Designing a helical minibinder against a thioredoxin fold protein

The site on this target, a thioredoxin fold domain-containing protein from Alphaproteobacteria, posed a mixed chemical problem. Aromatic, leucine and proline side chains offered a greasy surface, but arginines and lysines lay among and around them, so a binder had to cover the one while accommodating the charge of the other. All structures and outcomes described here were computed, and none was measured in an experiment.

Target sequence: MNFMRKSGWAFLAVVMLTYTLPNVAASEFAKREDGIHAQTWFKNLSFLELRDDLAEATKAGKGLVVIFEQKGCGSCKKLHEINFANKKLVKFISKNFDVLQINMYGSKEVTDMDGSAIKERKYAERVLVQFTPTTLFYGKTGKEIFRIPGYLSPKFYRRAFEYVLDRGPQRKILFPRWSRDRARAEKAKGGS

Starting binder: MISDDDYDIIFYELMIFLEILKKGSKDEEDKKFLKVLQDLFFELWIKLEEMIDKEDDEDDDDE

Folding the sequences together gives this model.
Amino acid sequence: MNFMRKSGWAFLAVVMLTYTLPNVAASEFAKREDGIHAQTWFKNLSFLELRDDLAEATKAGKGLVVIFEQKGCGSCKKLHEINFANKKLVKFISKNFDVLQINMYGSKEVTDMDGSAIKERKYAERVLVQFTPTTLFYGKTGKEIFRIPGYLSPKFYRRAFEYVLDRGPQRKILFPRWSRDRARAEKAKGGS
Amino acid sequence: MISDDDYDIIFYELMIFLEILKKGSKDEEDKKFLKVLQDLFFELWIKLEEMIDKEDDEDDDDE
Repeated sequence: MNFMRKSGWAFLAVVMLTYTLPNVAASEFAKREDGIHAQTWFKNLSFLELRDDLAEATKAGKGLVVIFEQKGCGSCKKLHEINFANKKLVKFISKNFDVLQINMYGSKEVTDMDGSAIKERKYAERVLVQFTPTTLFYGKTGKEIFRIPGYLSPKFYRRAFEYVLDRGPQRKILFPRWSRDRARAEKAKGGS
Repeated sequence: MISDDDYDIIFYELMIFLEILKKGSKDEEDKKFLKVLQDLFFELWIKLEEMIDKEDDEDDDDE
């Protein structure tokens, strides 16, 4: 009798109900056939011929970015459901960059900048991607100039793209220092 | 106590040190390990910057 209070059972029932309810507010975003997240503003028609993709981006006045993802990646889910739900962020990124996806464990063919054709999984290994999501930025020569290993909040994710547009990697300024200097400048202006 | 400038210097020098070690390594497995370590410390550094930035916003009273 003392082990099963009426209020204790009501509390457990409420908790059990909340766990059994589908989380409709966290609606499932579109997925590709290989189980990673999809975005309509990504370059989804790319054959992953990276030299051609870079040339196309450059001709349009844009940079080239690859996001490495995998099925069941919680941080990838946050990137799509939080960051890419921010319309201002998406508009900023898509205006300035062509964005591709590579499945870290995928089997689609990737043609690297040197013309070699390998599977997505082998390409991710070649460029030493260890986490998902990883956002990899290319310079005009086709070499990596910067990467974001893991998830960043919308504010810092945008700052990382701004850092690349400001030629931060080429200026040999490390992103966390660049970001702090920007935050300090913004605070000083707002505090005056 | 470590100030904002002190930990920034520590991370900056650590990132440069890891880059030197990675470039000087002759073993591909050591290069992979050093890259993973570099990415881990980069992520840690950014997370600290996010925490500091969030704390400053709360102190400014978002009215």

The binder had 63 residues, so every residue below numbered above 100 belongs to the target. In the starting model, helix 2 of the binder laid F42, W45 and I46 against a patch including P149, L152, L174, F175 and P176. Further along, acidic side chains met K155, R159, R180 and K187, while helix 1 added contacts to L174, R177, R180 and R184. Each round edited the best design so far, called the baseline, which was initially this starting binder.

1. Y12F/E49A ranked lower than the baseline. Y12 had rested against L174 and R177, while E49 had packed on F156 and R180 and formed a salt bridge with the latter. The edits removed a hydroxyl and a carboxylate, and the model no longer placed the binder reliably, so neither new contacts nor individual blame could be assigned.

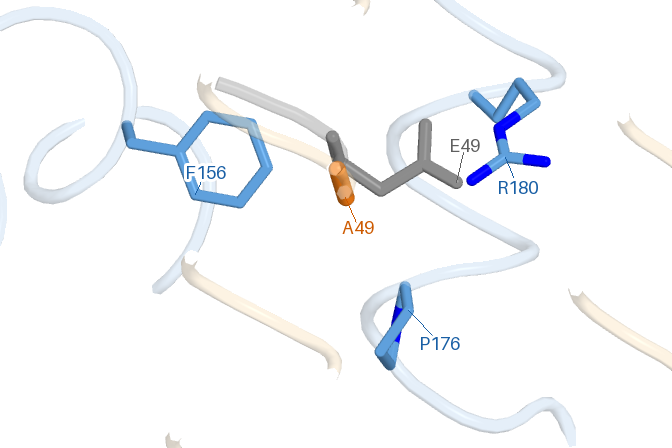
E49A beside target F156, P176 and R180, with the old side chain in gray, the new one in orange and target residues in blue. These views use one predicted model apiece and draw its polar contacts as dashes; some don't hold up in repeat predictions, and the text doesn't count them.

2. W45Y/E49S was predicted to be damaging. W45 had covered L174 and P176 with its broad indole ring. Tyrosine offers less nonpolar surface, and serine lacks the reach and charge of glutamate. Either could have mattered, and no dependable pose emerged to separate them.

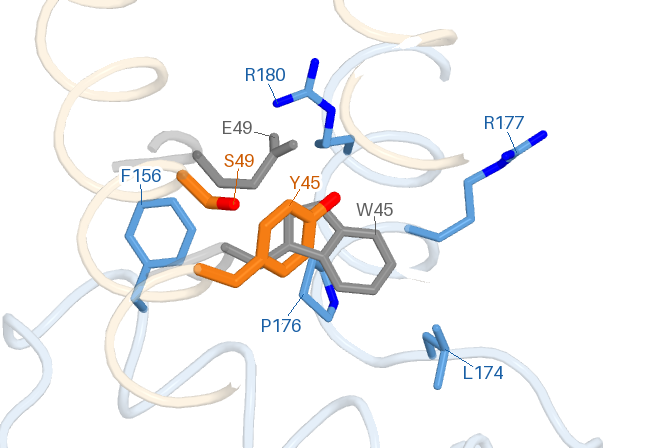
W45Y and E49S with target F156, L174, P176, R177 and R180.

3. D60N was predicted to be tolerated, leaving the rank about the same, and was not kept. Near the end of helix 2, acid and amide alike only grazed K187. Elsewhere, binder D5 replaced D8 as a salt-bridge partner of R180.

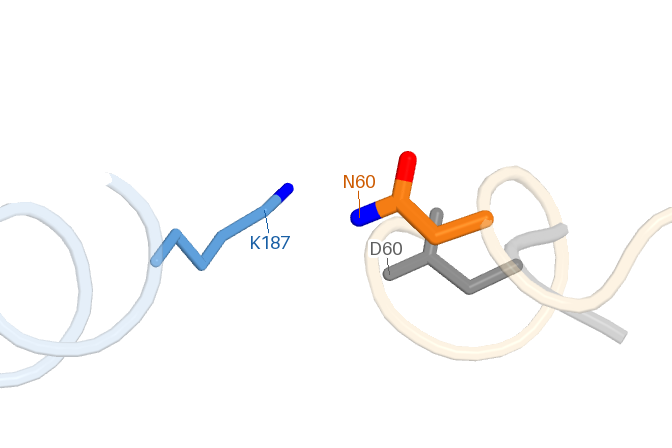
D60N next to target K187.

4. With E49R/D56E the modelled interface deteriorated. Both original residues had formed salt bridges, E49 with R180 and D56 with K187. The edit at 56 preserved the charge, whereas arginine at 49 would face another arginine. Repulsion there was a plausible cause, though the edits came together and the binder's placement was uncertain.

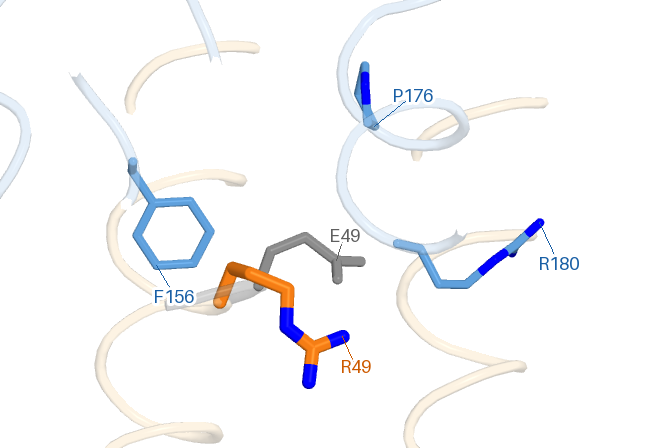
E49R among target F156, P176 and R180.

5. E50K was predicted to destabilize the complex. E50 had hydrogen bonded to both the backbone and side chain of S153 and leaned on F156. Lysine cannot accept hydrogen bonds and would bring positive charge toward a basic surface, which may explain why no convincing pose was found.

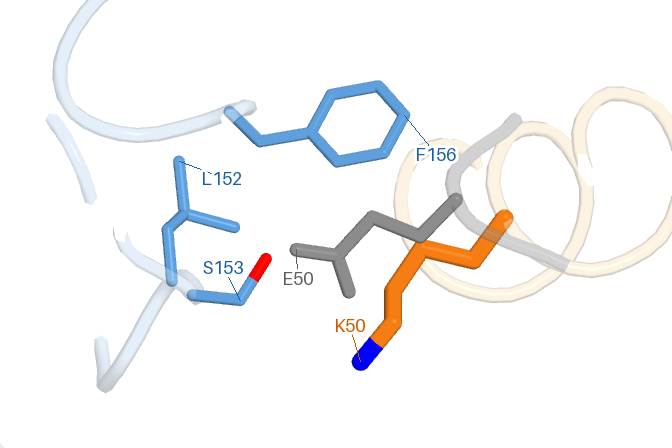
E50K near target L152, S153 and F156.

6. W45Y/E50V also ranked lower. Valine could not reproduce the hydrogen bonds of E50 to S153, and tyrosine shrank the ring lying on L174 and P176. With the binding mode unresolved, their separate costs were unknown.

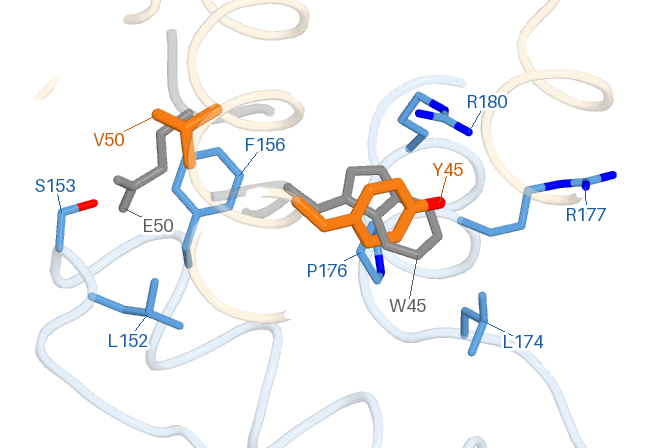
W45Y and E50V with target L152, S153, F156, L174, P176 and R180.

7. W45Y alone decreased predicted affinity. Again the binder had no trustworthy position, but this time a single edit was responsible. Aromatic character was apparently insufficient over L174 and P176, and the size or shape of the indole seemed to matter. This edit could therefore have accounted for rounds 2 and 6 by itself.

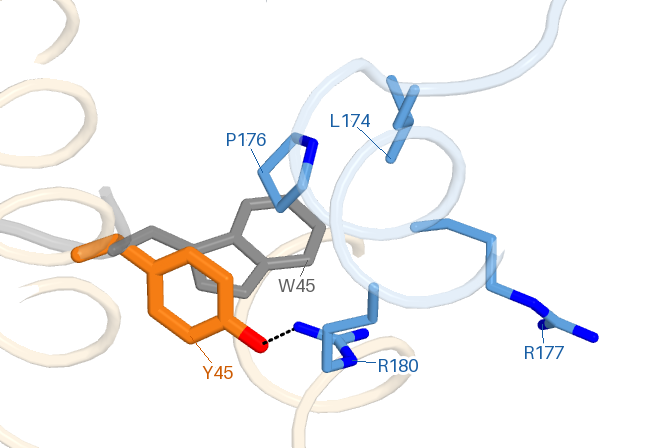
W45Y against target L174, P176, R177 and R180.

8. E49Q was predicted to be damaging. Glutamine keeps nearly the shape of glutamate but cannot form its salt bridge to R180. That so modest a change left the pose undefined suggested that the starting design relied on negative charge here.

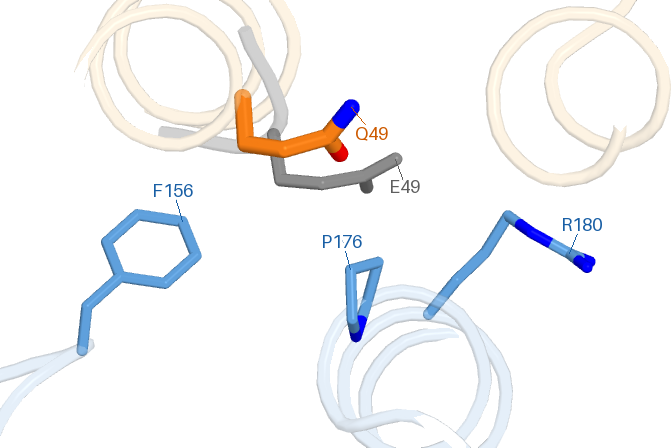
E49Q alongside target F156, P176 and R180.

9. K35Q ranked far higher and became the baseline. K35, in helix 2, had packed on L128 and R147, holding its positive charge close to that of the arginine. Glutamine kept the L128 contact and no longer pressed on R147, so relief of repulsion was the likely explanation. Binder Y12 also gained a hydrogen bond to the K172 backbone, and binder K32 gained packing and a backbone hydrogen bond with Q130.

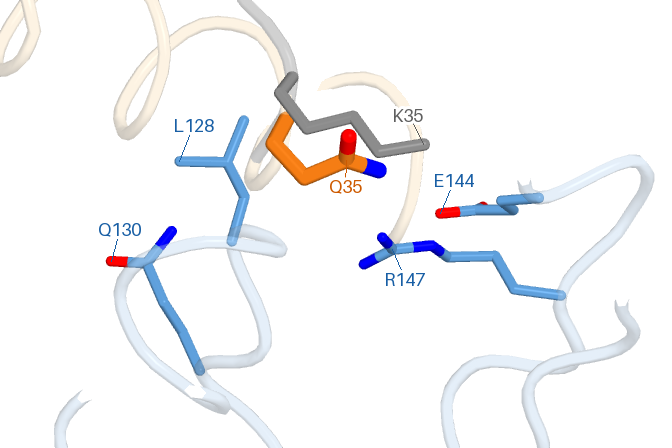
K35Q with target L128, Q130, E144 and R147.

10. D60N, now on the K35Q background, made no appreciable difference to the rank and was set aside. As before, either side chain merely brushed K187, consistent with a peripheral position whose charge mattered little in this design.

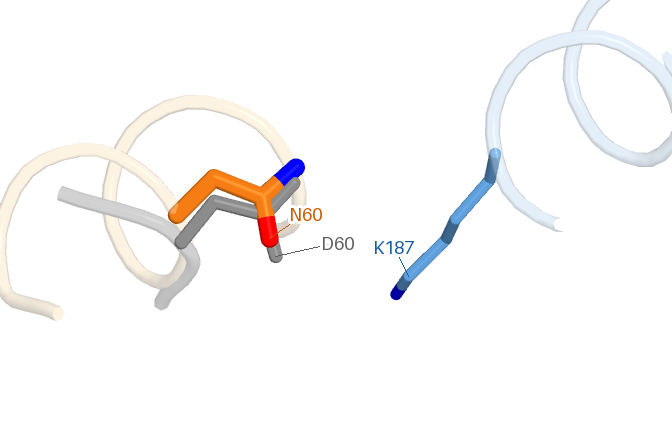
D60N and the nearby target K187.

11. With E43M/D53E the modelled interface improved, and both edits were carried forward. E43 had made no lasting target contact, whereas methionine packed on P149, G150 and L152, a surface suited to a flexible nonpolar chain. E53 retained the salt bridges of D53 to K155 and R159 but lost its packing on F156. Elsewhere, binder W45 reached R177, D60 paired with K187, and E49 left F156. The new methionine packing was an attractive explanation, but neither edit was tested alone.

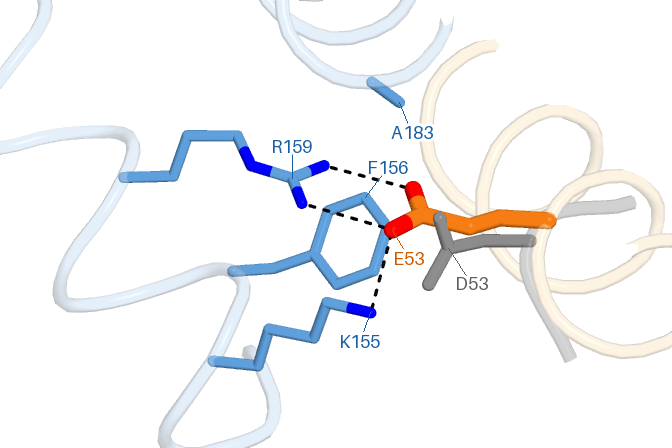
D53E with target K155, F156, R159 and A183.

12. W45Y/D56E ranked lower than this new baseline. E56 turned a glancing contact with K187 into a salt bridge. Y45 stayed on P176 and hydrogen bonded to R180, but gave up L174 and R177. Helix 1 traded contacts too: D5 and D8 gained interactions with R177 and F11 with L174, while D4 lost its hydrogen bond to R180 and Y12 lost K172 and R177. As in round 7, tyrosine looked a poor substitute, and the added polar contacts evidently did not compensate.

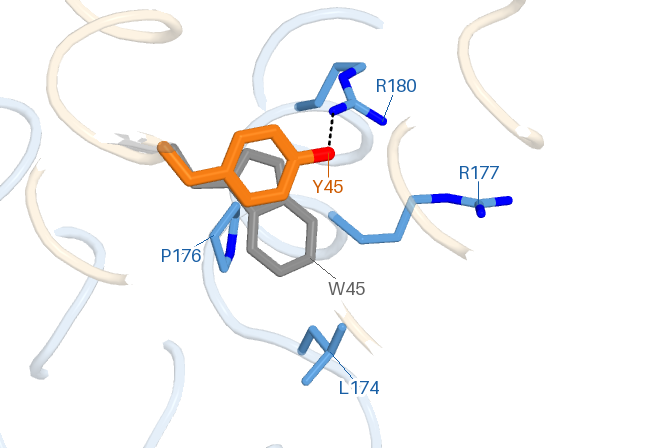
W45Y set among target L174, P176, R177 and R180.

13. E49S decreased predicted affinity. In this baseline E49 packed on R180 without a steady salt bridge, and serine lost that packing, only skimming F156. Binder Y12 again let go of K172 and R177. Glutamate's length may thus have helped, along with its charge, although length alone had not sufficed in round 8.

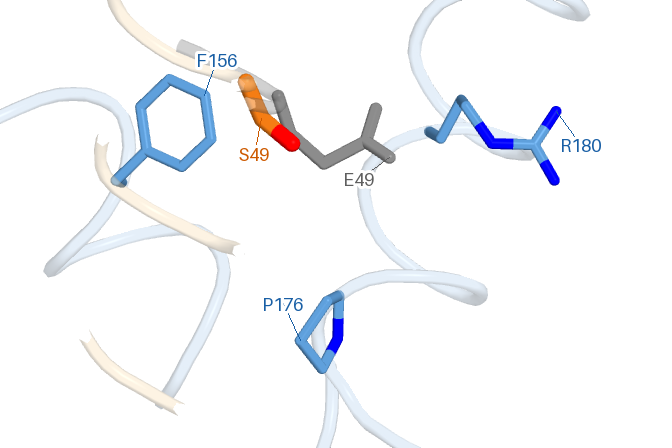
E49S near target F156, P176 and R180.

14. V36K/E49S was predicted to destabilize the complex. Lysine at 36 packed on Q130 and F131, just as valine had. Serine this time touched R180 and hydrogen bonded to it, yet the D4 hydrogen bond to R180 and the Y12 contacts with K172 and R177 disappeared. Since E49S was unfavorable alone, the result said little about V36K.

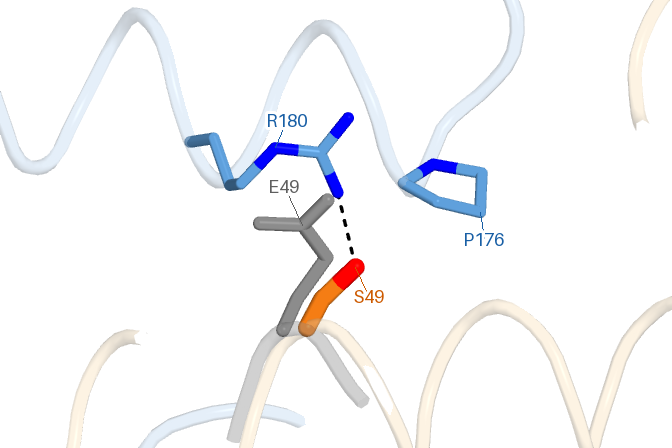
E49S with target P176 and R180.

15. W45Y/I46H ranked far lower. I46 had sat among L152, F156, F175 and P176, and histidine kept all but F156. Y45 again exchanged L174 and R177 for a hydrogen bond to R180. The same D4 and Y12 contacts were lost as in round 12, despite new packing by binder F11, M43 and E49. The steeper fall suggested that a polar ring fitted this nonpolar pocket badly, though I46H was never isolated.

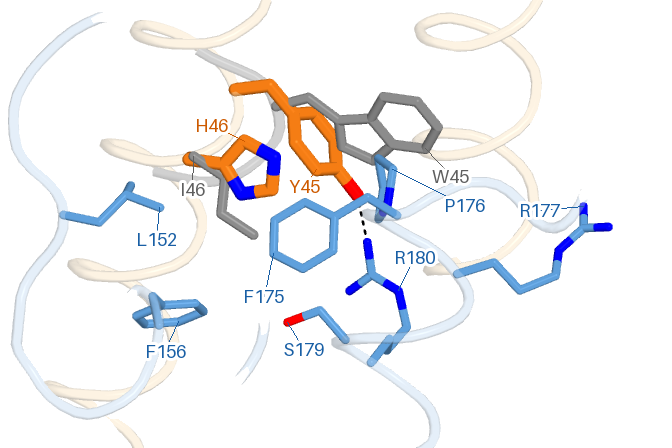
W45Y and I46H with target L152, F156, F175, P176, R177 and R180.

16. V36G was predicted to be tolerated, ranking about level with the baseline, and was not adopted. Removing the side chain left only faint contact with Q130 and F131. Valine's packing there apparently contributed little, and even glycine's usual cost in a helix did not show.

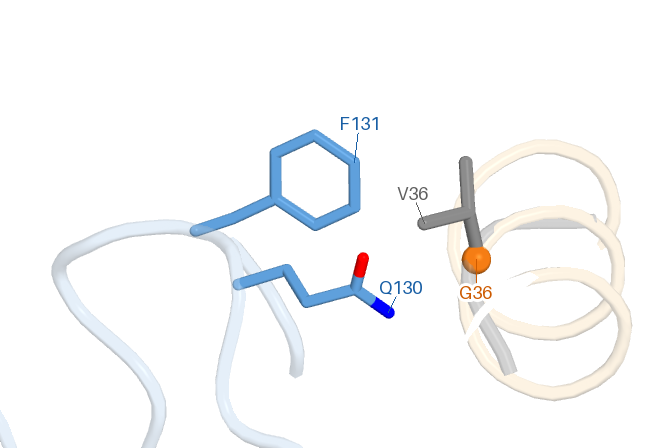
V36G beside target Q130 and F131.

The best design overall was the one from round 11, carrying K35Q/E43M/D53E. It ranked far above the start, and its interface was predicted with confidence.

Final binder: MISDDDYDIIFYELMIFLEILKKGSKDEEDKKFLQVLQDLFFMLWIKLEEMIEKEDDEDDDDE

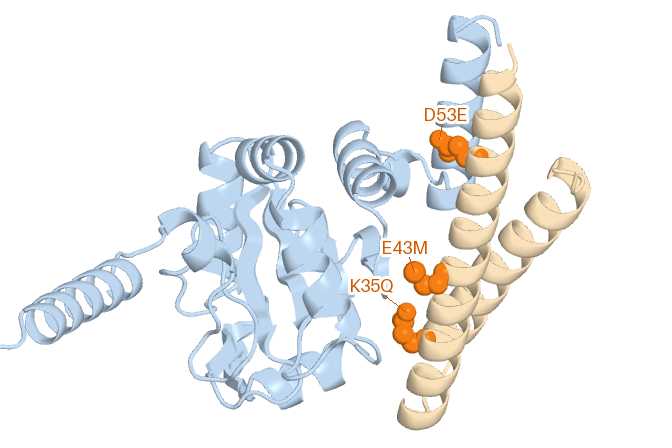
The whole final complex, with the target in pale blue, the binder in pale orange and the side chains that differ from the start as orange spheres.

The predictions favored a nonpolar core on helix 2 with acidic residues beside it. That core comprised tryptophan at 45 over L174, P176 and R177, isoleucine at 46 against L152, F156 and F175, and the untested F42 on F146, P149, F175 and P176. Methionine at 43 extended it, with credit shared with E53. Around the core, the models preferred glutamate at 49 beside R180 and at 50 beside S153, and retained an acid at 53 facing K155 and R159. Helix 1 supported this through D4 and D8 on the target's arginines and Y12 on K172, L174 and R177.

The largest predicted gain came from neutral glutamine at 35, which removed a positive charge next to R147. Positions 36 and 60 appeared more forgiving in the backgrounds tested. The predictions argued against lysine at 35 or 50, replacing the glutamate at 49, shrinking tryptophan 45 to tyrosine and, less certainly, putting a polar ring at 46.